# An antibody Fv against a DUF1893 protein, edit by edit

The starting design was an antibody Fv set against a DUF1893 domain-containing protein from Bacteroidia. All structures and binding effects described here were inferred by computation, not observed in experiments.

Target sequence: MDELIRLLHEGGYSCVIRKEEIRTFTQRGVADLYDLLNQHPAFLHGAQVADKVVGKAAAALMVLGGVREVYTDIISEPALAVLHKANIRVECVQIVSRIWNRNRTGWCPLETLCYELESPEAMYPVIQNFVERMRSFGS

Starting design: VH: EVQLVESGAEVKKPGSSVKVSCKASGYNFSKSIMHWVRQAPGQGLEWMGGIIISYRTPYYAQKFQGRVTITADESTSTAYMELSSLRSEDTAVYYCARRSKDTYFAFGVWGQGTTVTVSS VL: QSALTQPASVSGSLGQSVTISCTGTSSDSEVFFQESWYQQHPGKAPNLMIYENKPSSGVSNRFSGSKSGNTASLTISGLQAEDEADYYCSSLTVSLQWVFGGGTKLTVL

The two are predicted to dock like this:
Amino acid sequence: MDELIRLLHEGGYSCVIRKEEIRTFTQRGVADLYDLLNQHPAFLHGAQVADKVVGKAAAALMVLGGVREVYTDIISEPALAVLHKANIRVECVQIVSRIWNRNRTGWCPLETLCYELESPEAMYPVIQNFVERMRSFGS
Amino acid sequence: EVQLVESGAEVKKPGSSVKVSCKASGYNFSKSIMHWVRQAPGQGLEWMGGIIISYRTPYYAQKFQGRVTITADESTSTAYMELSSLRSEDTAVYYCARRSKDTYFAFGVWGQGTTVTVSS
Amino acid sequence: QSALTQPASVSGSLGQSVTISCTGTSSDSEVFFQESWYQQHPGKAPNLMIYENKPSSGVSNRFSGSKSGNTASLTISGLQAEDEADYYCSSLTVSLQWVFGGGTKLTVL
């Protein structure tokens, strides 16, 4: 995990994931986790994830992927509850009540859309709809 | 059974404020979002805003920013919408609304509506 | 002014089908989720009829939704007298702004 945290901060990545190999990501939001879950689920299963900001939707995707361990700089209380209920080991620097986004792009809308949902399975269709709609317009 | 019951009709003068209540039952009010939608006579539906209940954090339609205040009281399972600096065009029926179990992007449960009349 | 455009009125005869259109304006700054449809009888709250192109819970399968390009459609088959009402389409943007169409009055002849 310490190597992944170093890569995350020194490499300027948004997310770093290790299974048998290390993969790095720079995109904001949950699109990369969503794609890994659908296209490469074996990579996520039992993986270690280092991420800068984890909201409820990202936590749901990590649970569905069978992620073993998560480090994050910032996590929301709802996201932490999702990971704890799934018995995923979590290390974090800061816990916040919710993910705030000052601009109109990012995971603040998805945090709100998932707020009333209690299970990763219930959140998945919402996350799917959001990601696919954003891609239809080339955002 | 999920129910939303709103306060009674109101008659107000221009420049005053109105506060409409919406009492919820049959679900976990604290882990929900409540929305407000209005309808002027003979006109369409207009979303005003909503509140994430347990966070006590409202978010508003841009048109109403600065005039509307949405609040909630978890102990009474009641949401409130207050509209200030009332004008005659604020005469409308005011609804509270939320999603139903399977409708994440739509309002499946509505209050009965509160008629607010603004007249000099 | 609504970003979702509906005809002001439509009419149909008992037992026939009618279609109500809802046309959105595409914008580089907005993304609309799938449209939903509401029925409203005079003096009553709106009632959700169509969600993701399918009748919502407890709604007859005489009601169906479809979308082609930037136009969503509500189709009511086997028209009945109680179908006479106002109908609204709505959508949600990714910035959590709800938009309603101007409404369509359905008259059953």
């Amino acid at each position: 995990m310490d190597e992944l945290i170093r890569l995350l901060h020194e490499g300027g990545y948004s997310c770093v994931i290790r299974k048998e190999e290390i993969r790095t990501f720079t995109q904001r939001g949950v699109a990369d986790l969503y794609d890994l879950l659908n296209q490469h689920p074996a990579f996520l299963h039992g993986a270690q994830v280092a991420d800068k900001v984890v909201g409820k939707a990202a936590a749901a995707l990590m649970v569905l992927g069978g992620v073993r361990e998560v480090y994050t700089d910032i996590i929301s209380e709802p996201a932490l509850a999702v990971l704890h209920k799934a018995n995923i080991r979590v290390e974090c620097v800061q816990i916040v009540s919710r993910i705030w986004n000052r601009n109109r792009t990012g995971w603040c809308p998805l945090e709100t859309l998932c707020y009333e949902l209690e299970s990763p399975e219930a959140m998945y269709p919402v996350i799917q709809n959001f990601v696919e709609r954003m891609r239809s317009f080339g955002s | 059974e999920v129910q939303l019951v709103e306060s009674g009709a109101e008659v107000k003068k221009p420049g005053s404020s109105v506060k409409v209540s919406c009492k919820a039952s049959g679900y976990n009010f604290s882990k929900s979002i409540m929305h407000w939608v209005r309808q002027a006579p003979g006109q369409g539906l207009e979303w005003m805003g909503g509140i994430i209940i347990s966070y006590r954090t409202p978010y508003y339609a841009q048109k109403f920013q600065g005039r509307v205040t949405i609040t909630a009281d978890e102990s009474t399972s009641t949401a409130y919408m207050e509209l200030s600096s009332l004008r005659s065009e604020d005469t409308a029926v005011y609804y509270c609304a939320r999603r139903s179990k399977d409708t994440y992007f739509a309002f499946g449960v509505w209050g009965q509506g509160t008629t607010v009349t603004v007249s000099s | 002014q609504s970003a979702l455009t509906q005809p002001a009125s439509v009419s149909g005869s008992l037992g026939q089908s009618v279609t109500i259109s809802c046309t959105g304006t595409s914008s580089d700054s907005e993304v609309f989720f799938q449209e939903s449809w509401y029925q409203q009888h005079p003096g009553k709250a709106p009632n959700l009829m169509i969600y993701e192109n399918k009748p919502s819970s407890g709604v007859s399968n005489r009601f169906s939704g479809s979308k082609s390009g930037n136009t969503a459609s509500l189709t009511i088959s086997g028209l009945q007298a109680e179908d006479e009402a106002d109908y609204y389409c709505s959508s949600l943007t990714v910035s959590l702004q709800w938009v309603f169409g101007g409404g369509t009055k359905l008259t059953v002849l």

Numbering runs sequentially along each chain. Binder residues are marked VH or VL, and unmarked residues belong to the target.

VH gathered around Y115, at the end of a target helix, and the adjoining loop residue E116. VH I33, VH I52 and VH Y55 lay against Y115, while VH R99 formed a salt bridge with E116. VL covered mostly helical surface, with VL L96 on P109, T112 and L113, and VL V94 on F130 and M134. Each variant was made from, and compared with, the best design so far, called the parent.

## VH S54M and VL F32E

VH S54, in CDR-H2, hydrogen-bonded to Y115, and VL F32, in CDR-L1, grazed R133. The variant with methionine and glutamate in their places was dropped, with far worse predicted binding. No reliable complex emerged. Methionine may have crowded Y115, but the two edits could not be separated.

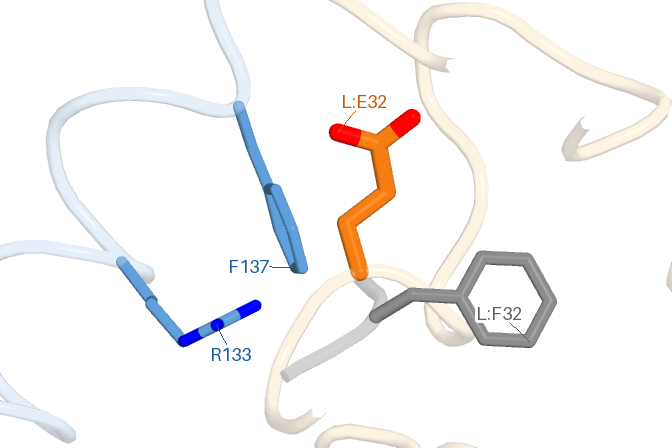
VL F32E beside R133 and F137, with the old side chain gray, the new one orange and target residues blue. Here and below, any dashes link polar atoms that lie close in one sampled model; some don't hold up in repeat predictions, and the text doesn't count them.

## VH S30I and VH Y55E

VH S30, in CDR-H1, only brushed Y115, whereas VH Y55, in CDR-H2, rested on S97 and Y115. With isoleucine and glutamate in place, the target was predicted to be engaged less well than by the parent, which stayed. The model gave no trustworthy placement, so loss of the aromatic packing was only a plausible cause.

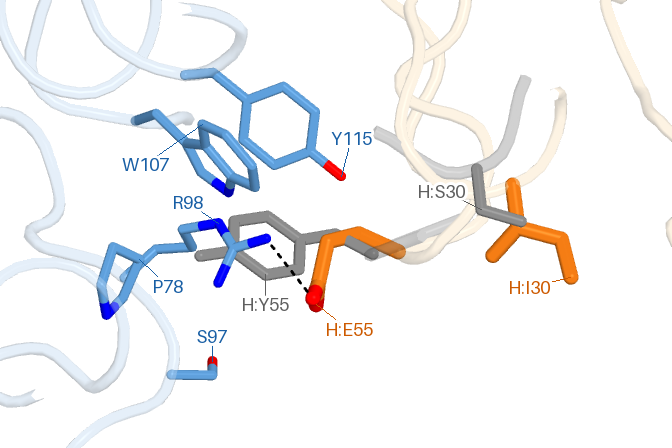
VH Y55E and VH S30I, shown with S97, R98, W107 and Y115.

## VH S32R and VL F33L

VH S32, in CDR-H1, scarcely reached Y115 and E116, and VL F33, in CDR-L1, lay against N129 and R133. Introducing arginine and leucine was predicted to raise binding, and this variant became the parent.

VH R32 now leaned on E116. VL L33 added F130 and a backbone hydrogen bond to R133, and its loop neighbours gained contacts with N129, M134 and F137. The smaller leucine may have let CDR-L1 settle against the helix, although this variant alone could not assign the credit.

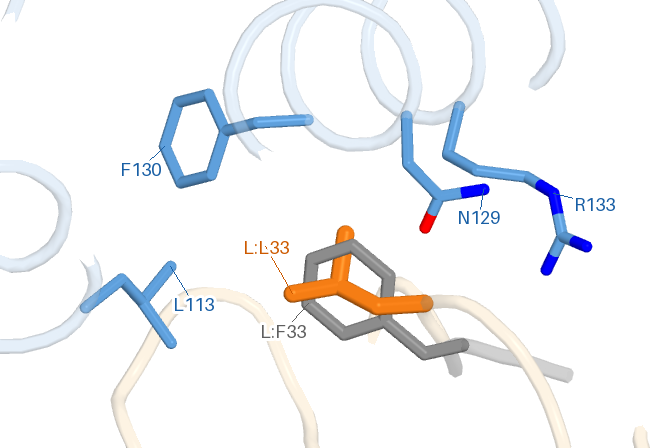
VL F33L among L113, N129, F130 and R133.

## VH T57D

In this parent, VH T57 of CDR-H2 made only glancing contact with R98 and W107. The aspartate variant was a keeper, predicted to bind the target better. VH D57 formed a salt bridge with R98 and a hydrogen bond to W107, and VH Y55 gained a hydrogen bond to the S97 backbone. A short carboxylate probably suited these target loops because it could meet a positive charge and a hydrogen-bond donor at once.

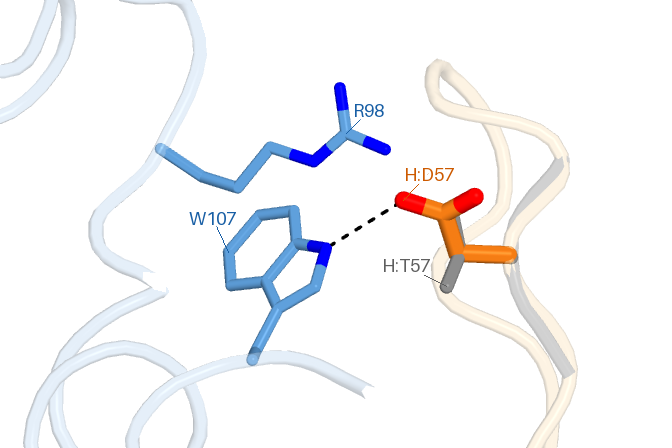
VH T57D next to R98 and W107.

## VH R32Y, VL L92Y and VL L96N

VH R32 now held a salt bridge with E116. In CDR-L3, VL L92 touched L113, and VL L96 covered P109, T112 and L113. With the two tyrosines and asparagine in place, modelled engagement was far worse than the parent's, and the edits were discarded. No dependable structure showed why. Extra bulk at VL 92 or a polar amide at VL 96 could have spoiled the nonpolar fit around L113.

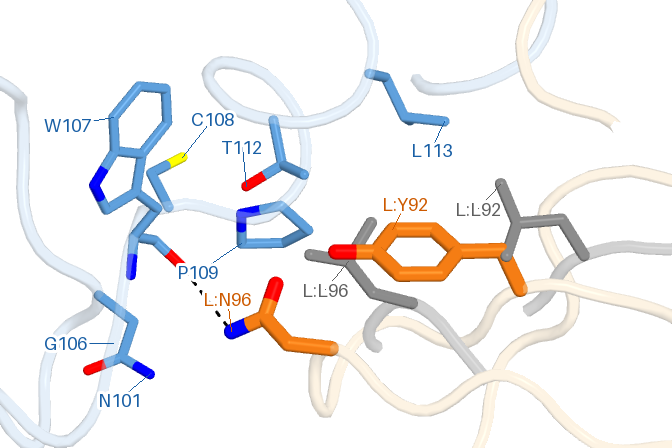
VL L96N and VL L92Y, shown with W107, P109, T112 and L113.

## VH Y104I

VH Y104, in CDR-H3, lay across L117, P125 and V126. Introducing isoleucine was predicted to leave binding about the same, so the parent stayed. VH I104 touched L113, L117 and V126, while CDR-L1 lost contacts with N129, F130 and M134. This hydrophobic patch apparently accepted either a ring or a branched aliphatic side chain.

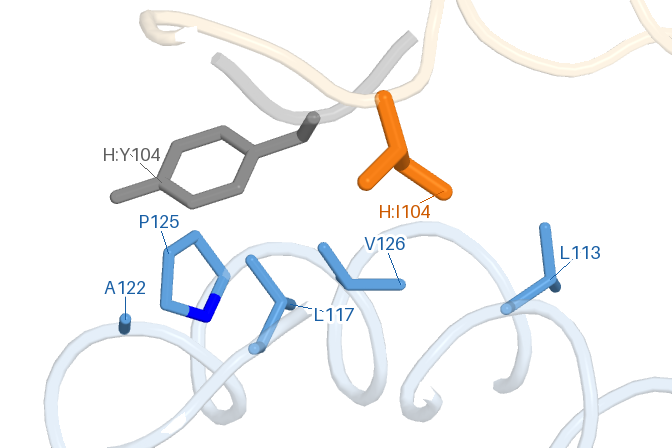
VH Y104I among L113, L117, P125 and V126.

## VL L33F and VL V94F

VL L33 contacted N129, F130 and R133, and VL V94, in CDR-L3, sat on F130 and M134. The double phenylalanine variant was dropped, as it was predicted to bind worse. VL F33 gained L113 but lost R133, including the backbone hydrogen bond, while VL F94 added R133. CDR-L1 also let go of M134 and F137, suggesting that one or both rings displaced the loop.

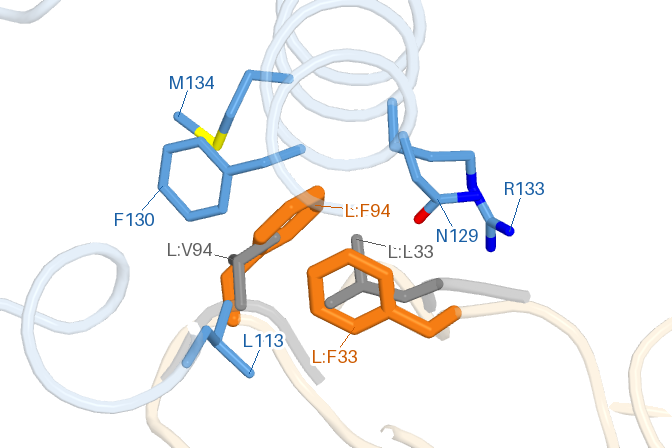
VL L33F and VL V94F beside L113, N129, F130, R133 and M134.

## VH I33L and VH D57G

VH I33, in CDR-H1, pressed against Y115 and E116 and hydrogen-bonded to E116 through its backbone. VH D57 held R98 and W107. With leucine and glycine in place, computed engagement fell far below that of the parent, which was retained. The complex could not be placed reliably. Glycine necessarily removed the carboxylate, and leucine's different branching may have added to the cost.

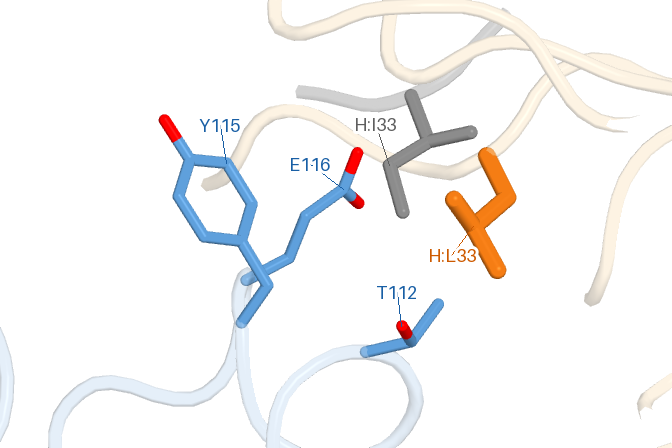
VH I33L near T112, Y115 and E116.

## VH R32S

VH R32 lay against E116 and formed a salt bridge with it. Restoring serine was predicted to leave binding intact, and the parent kept its arginine. VH S32 hardly reached Y115 or E116, but VH R98 picked up a salt bridge with E116. Arginine thus seemed dispensable at VH 32, which pointed indirectly to VL F33L as the useful half of the earlier pair.

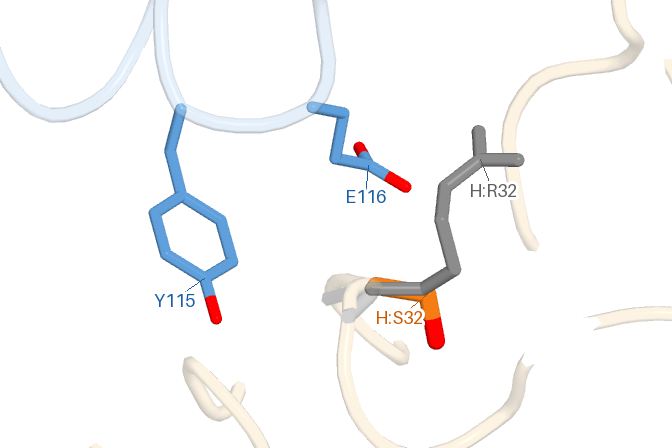
VH R32S beside Y115 and E116.

## VH S54G

VH S54 hydrogen-bonded to Y115. The glycine variant was predicted to bind better and was kept as the parent. VH G54 now bonded to Y115 through its backbone, and so did VH S30. Removing the side chain probably gave Y115 closer access to the main chain of both loops, a reading consistent with the earlier variant that carried bulky methionine here.

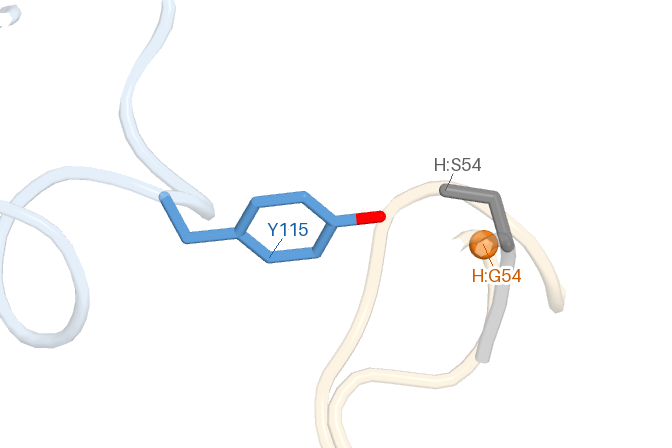
VH S54G next to Y115.

## VH I52L, VL Q34Y and VL L96F

VH I52, in CDR-H2, touched W107, T112 and Y115. VL Q34, in CDR-L1, made a backbone hydrogen bond to N129, and VL L96 covered P109, T112 and L113. With all three edits in place, the target was predicted to be engaged less well, and the parent stood.

VH L52 retained only Y115, VL Y34 lost the hydrogen bond, and VL F96 lost P109. Each site seemed to fit less closely, so none could be blamed alone.

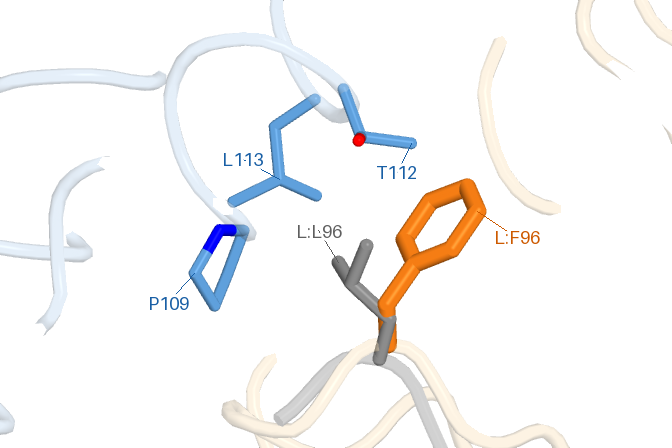
VL L96F beside P109, T112 and L113.

## VH Y55D

VH Y55 rested on S97, W107 and Y115 and hydrogen-bonded to the S97 backbone. Introducing aspartate was predicted to lower binding, so tyrosine stayed. VH D55 formed a salt bridge with R98 but gave up the ring's contacts, and a salt bridge between VH K31 and E118 also disappeared. A new charge pair apparently could not repay the lost packing and hydrogen bond.

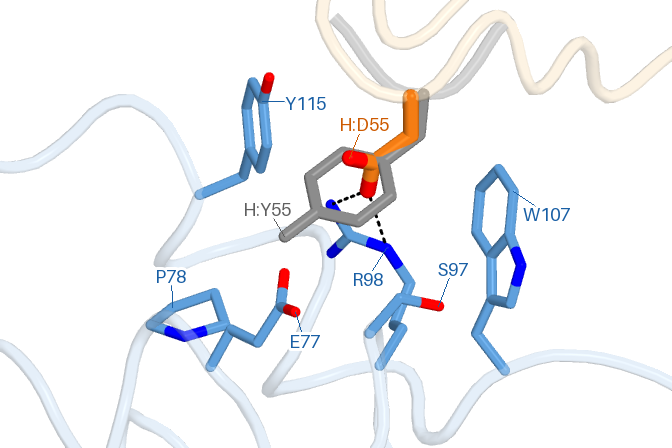
VH Y55D among S97, R98, W107 and Y115.

## VH D57F

VH D57 paired with R98, and it both touched and hydrogen-bonded to W107. The phenylalanine variant was dropped for weaker predicted binding. Its ring found W100, G106 and W107 but made neither polar interaction. Unlike VH 55, this position seemed to need charge and hydrogen bonding more than aromatic surface.

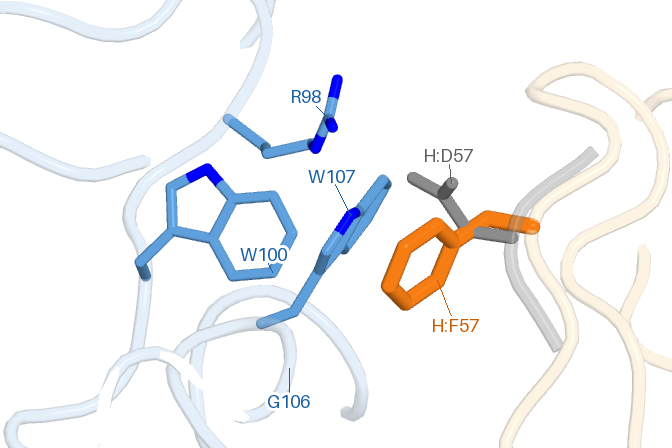
VH D57F among R98, W100, G106 and W107.

## VH I52F, VH F105Y and VL L96Y

VH I52 contacted W107, T112 and Y115, and VH F105, in CDR-H3, touched V126 and N129. VL L96 still covered P109, T112 and L113. With the three larger residues in place, modelled engagement was worse than the parent's, and none was carried forward.

VH F52 kept the same partners, VH Y105 hydrogen-bonded to N129, and VL Y96 lost P109. The hydrogen bonds from VH S30 to Y115 and from VH Y55 to S97 also vanished, perhaps because added bulk shifted the VH loops.

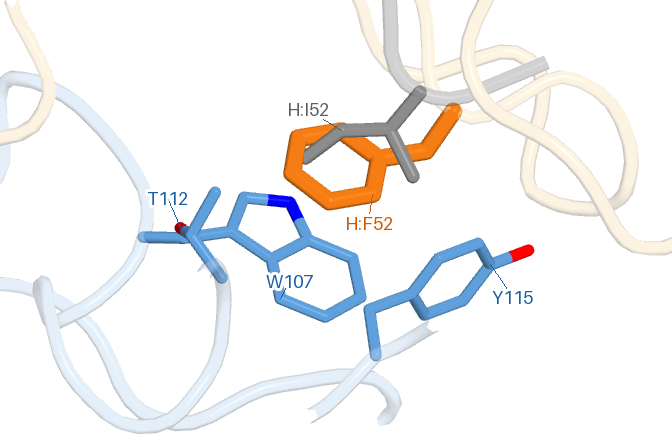
VH I52F beside W107, T112 and Y115.

## VH R32S alongside VH G54

In the parent that now carried VH G54, VH R32 still formed its salt bridge with E116. Introducing serine was again predicted to leave binding about the same, and the parent was unchanged. VH S32 only skimmed Y115 and E116, and this time no replacement salt bridge appeared, strengthening the inference that this charge pair contributed little.

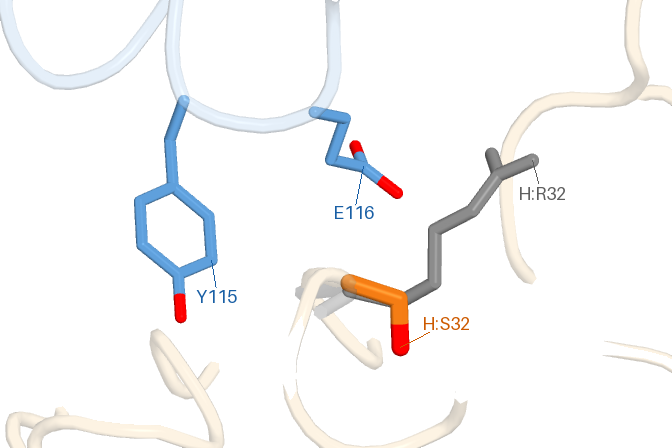
VH R32S, shown with Y115 and E116.

## VH R32K, VH Y104I and VL V94S

VH R32 paired with E116, VH Y104 now touched only V126, and VL V94 sat on F130 and M134. The variant with lysine, isoleucine and serine was a keeper, with better predicted binding.

VH I104 spread over L113, L117 and V126. VH K32 touched E116 without a salt bridge, VH R99 lost its own bridge to E116, and VL S94 made only faint contacts. The backbone hydrogen bond to N129 passed from VL Q34 to VL L33. Broader hydrophobic packing may have helped, but VH Y104I alone had been neutral in an earlier parent, so the contacts did not fully explain the gain.

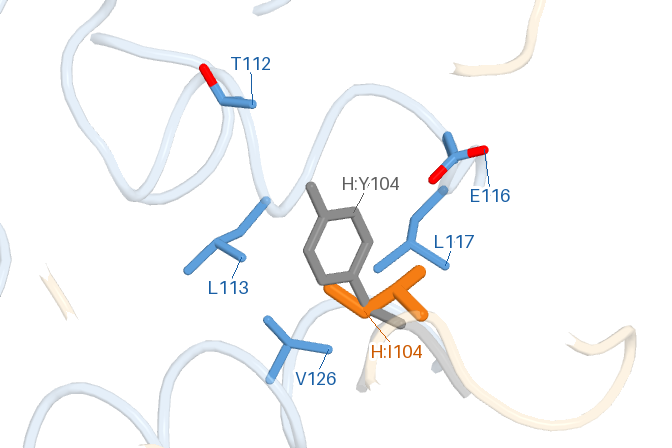
VH Y104I among T112, L113, E116, L117 and V126.

## VH I33K and VH Y55E

VH I33 lay against Y115 and E116, and VH Y55 against S97, W107 and Y115. With lysine and glutamate in place, the target was predicted to be engaged far worse than by the parent, which was kept.

VH K33 held on to E116 but left Y115 for T112. VH E55 formed a salt bridge with R98 and still touched W107 and Y115, but lost S97. The backbone hydrogen bonds from VH S30 and VH G54 to Y115 were gone as well. Together, the charged residues probably disrupted the largely nonpolar enclosure around Y115.

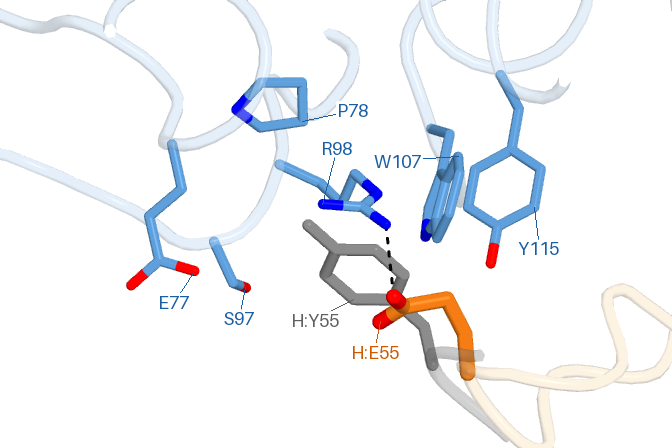
VH Y55E among S97, R98, W107 and Y115.

## The resulting design

The best design overall carried VH S32K, VH S54G, VH T57D, VH Y104I, VL F33L and VL V94S. It was predicted to bind far better than the start, with a confidently modelled interface.

Final design: VH: EVQLVESGAEVKKPGSSVKVSCKASGYNFSKKIMHWVRQAPGQGLEWMGGIIIGYRDPYYAQKFQGRVTITADESTSTAYMELSSLRSEDTAVYYCARRSKDTIFAFGVWGQGTTVTVSS VL: QSALTQPASVSGSLGQSVTISCTGTSSDSEVFLQESWYQQHPGKAPNLMIYENKPSSGVSNRFSGSKSGNTASLTISGLQAEDEADYYCSSLTSSLQWVFGGGTKLTVL

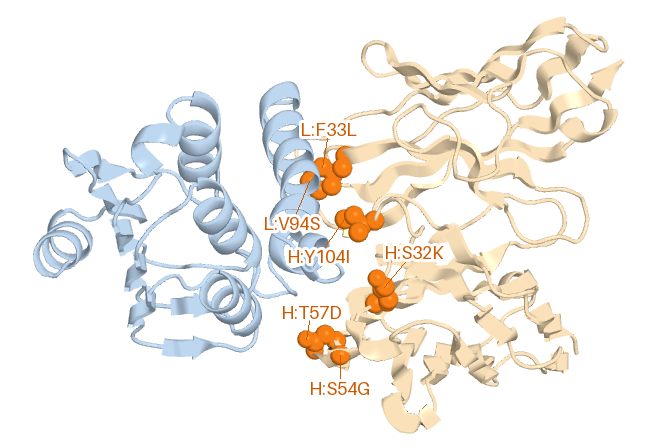
The whole final complex, with the target pale blue, the binder pale orange and side chains that differ from the start as orange spheres.

## What this target wants from a binder

The predictions favored a close enclosure of Y115, with glycine at VH 54 and tyrosine at VH 55, and an aspartate at VH 57 to meet R98 and W107. Single edits supported each of these choices.

On the weaker evidence of combined edits, they favored branched aliphatic side chains elsewhere: isoleucine at VH 33 and VH 52 beside Y115, leucine at VL 96 on P109, T112 and L113, and leucine at VL 33 against F130. VH 104 accepted tyrosine or isoleucine, and VH 32 did not need a salt bridge.

The predictions argued against an acid at VH 55 or a ring at VH 57. They also disfavored combinations that put bulk at VH 54, charge at VH 33, or aromatic residues at VL 92, VL 94 or VL 96. Pairing with R98 was favored when it came from VH 57 and left the packing around Y115 intact.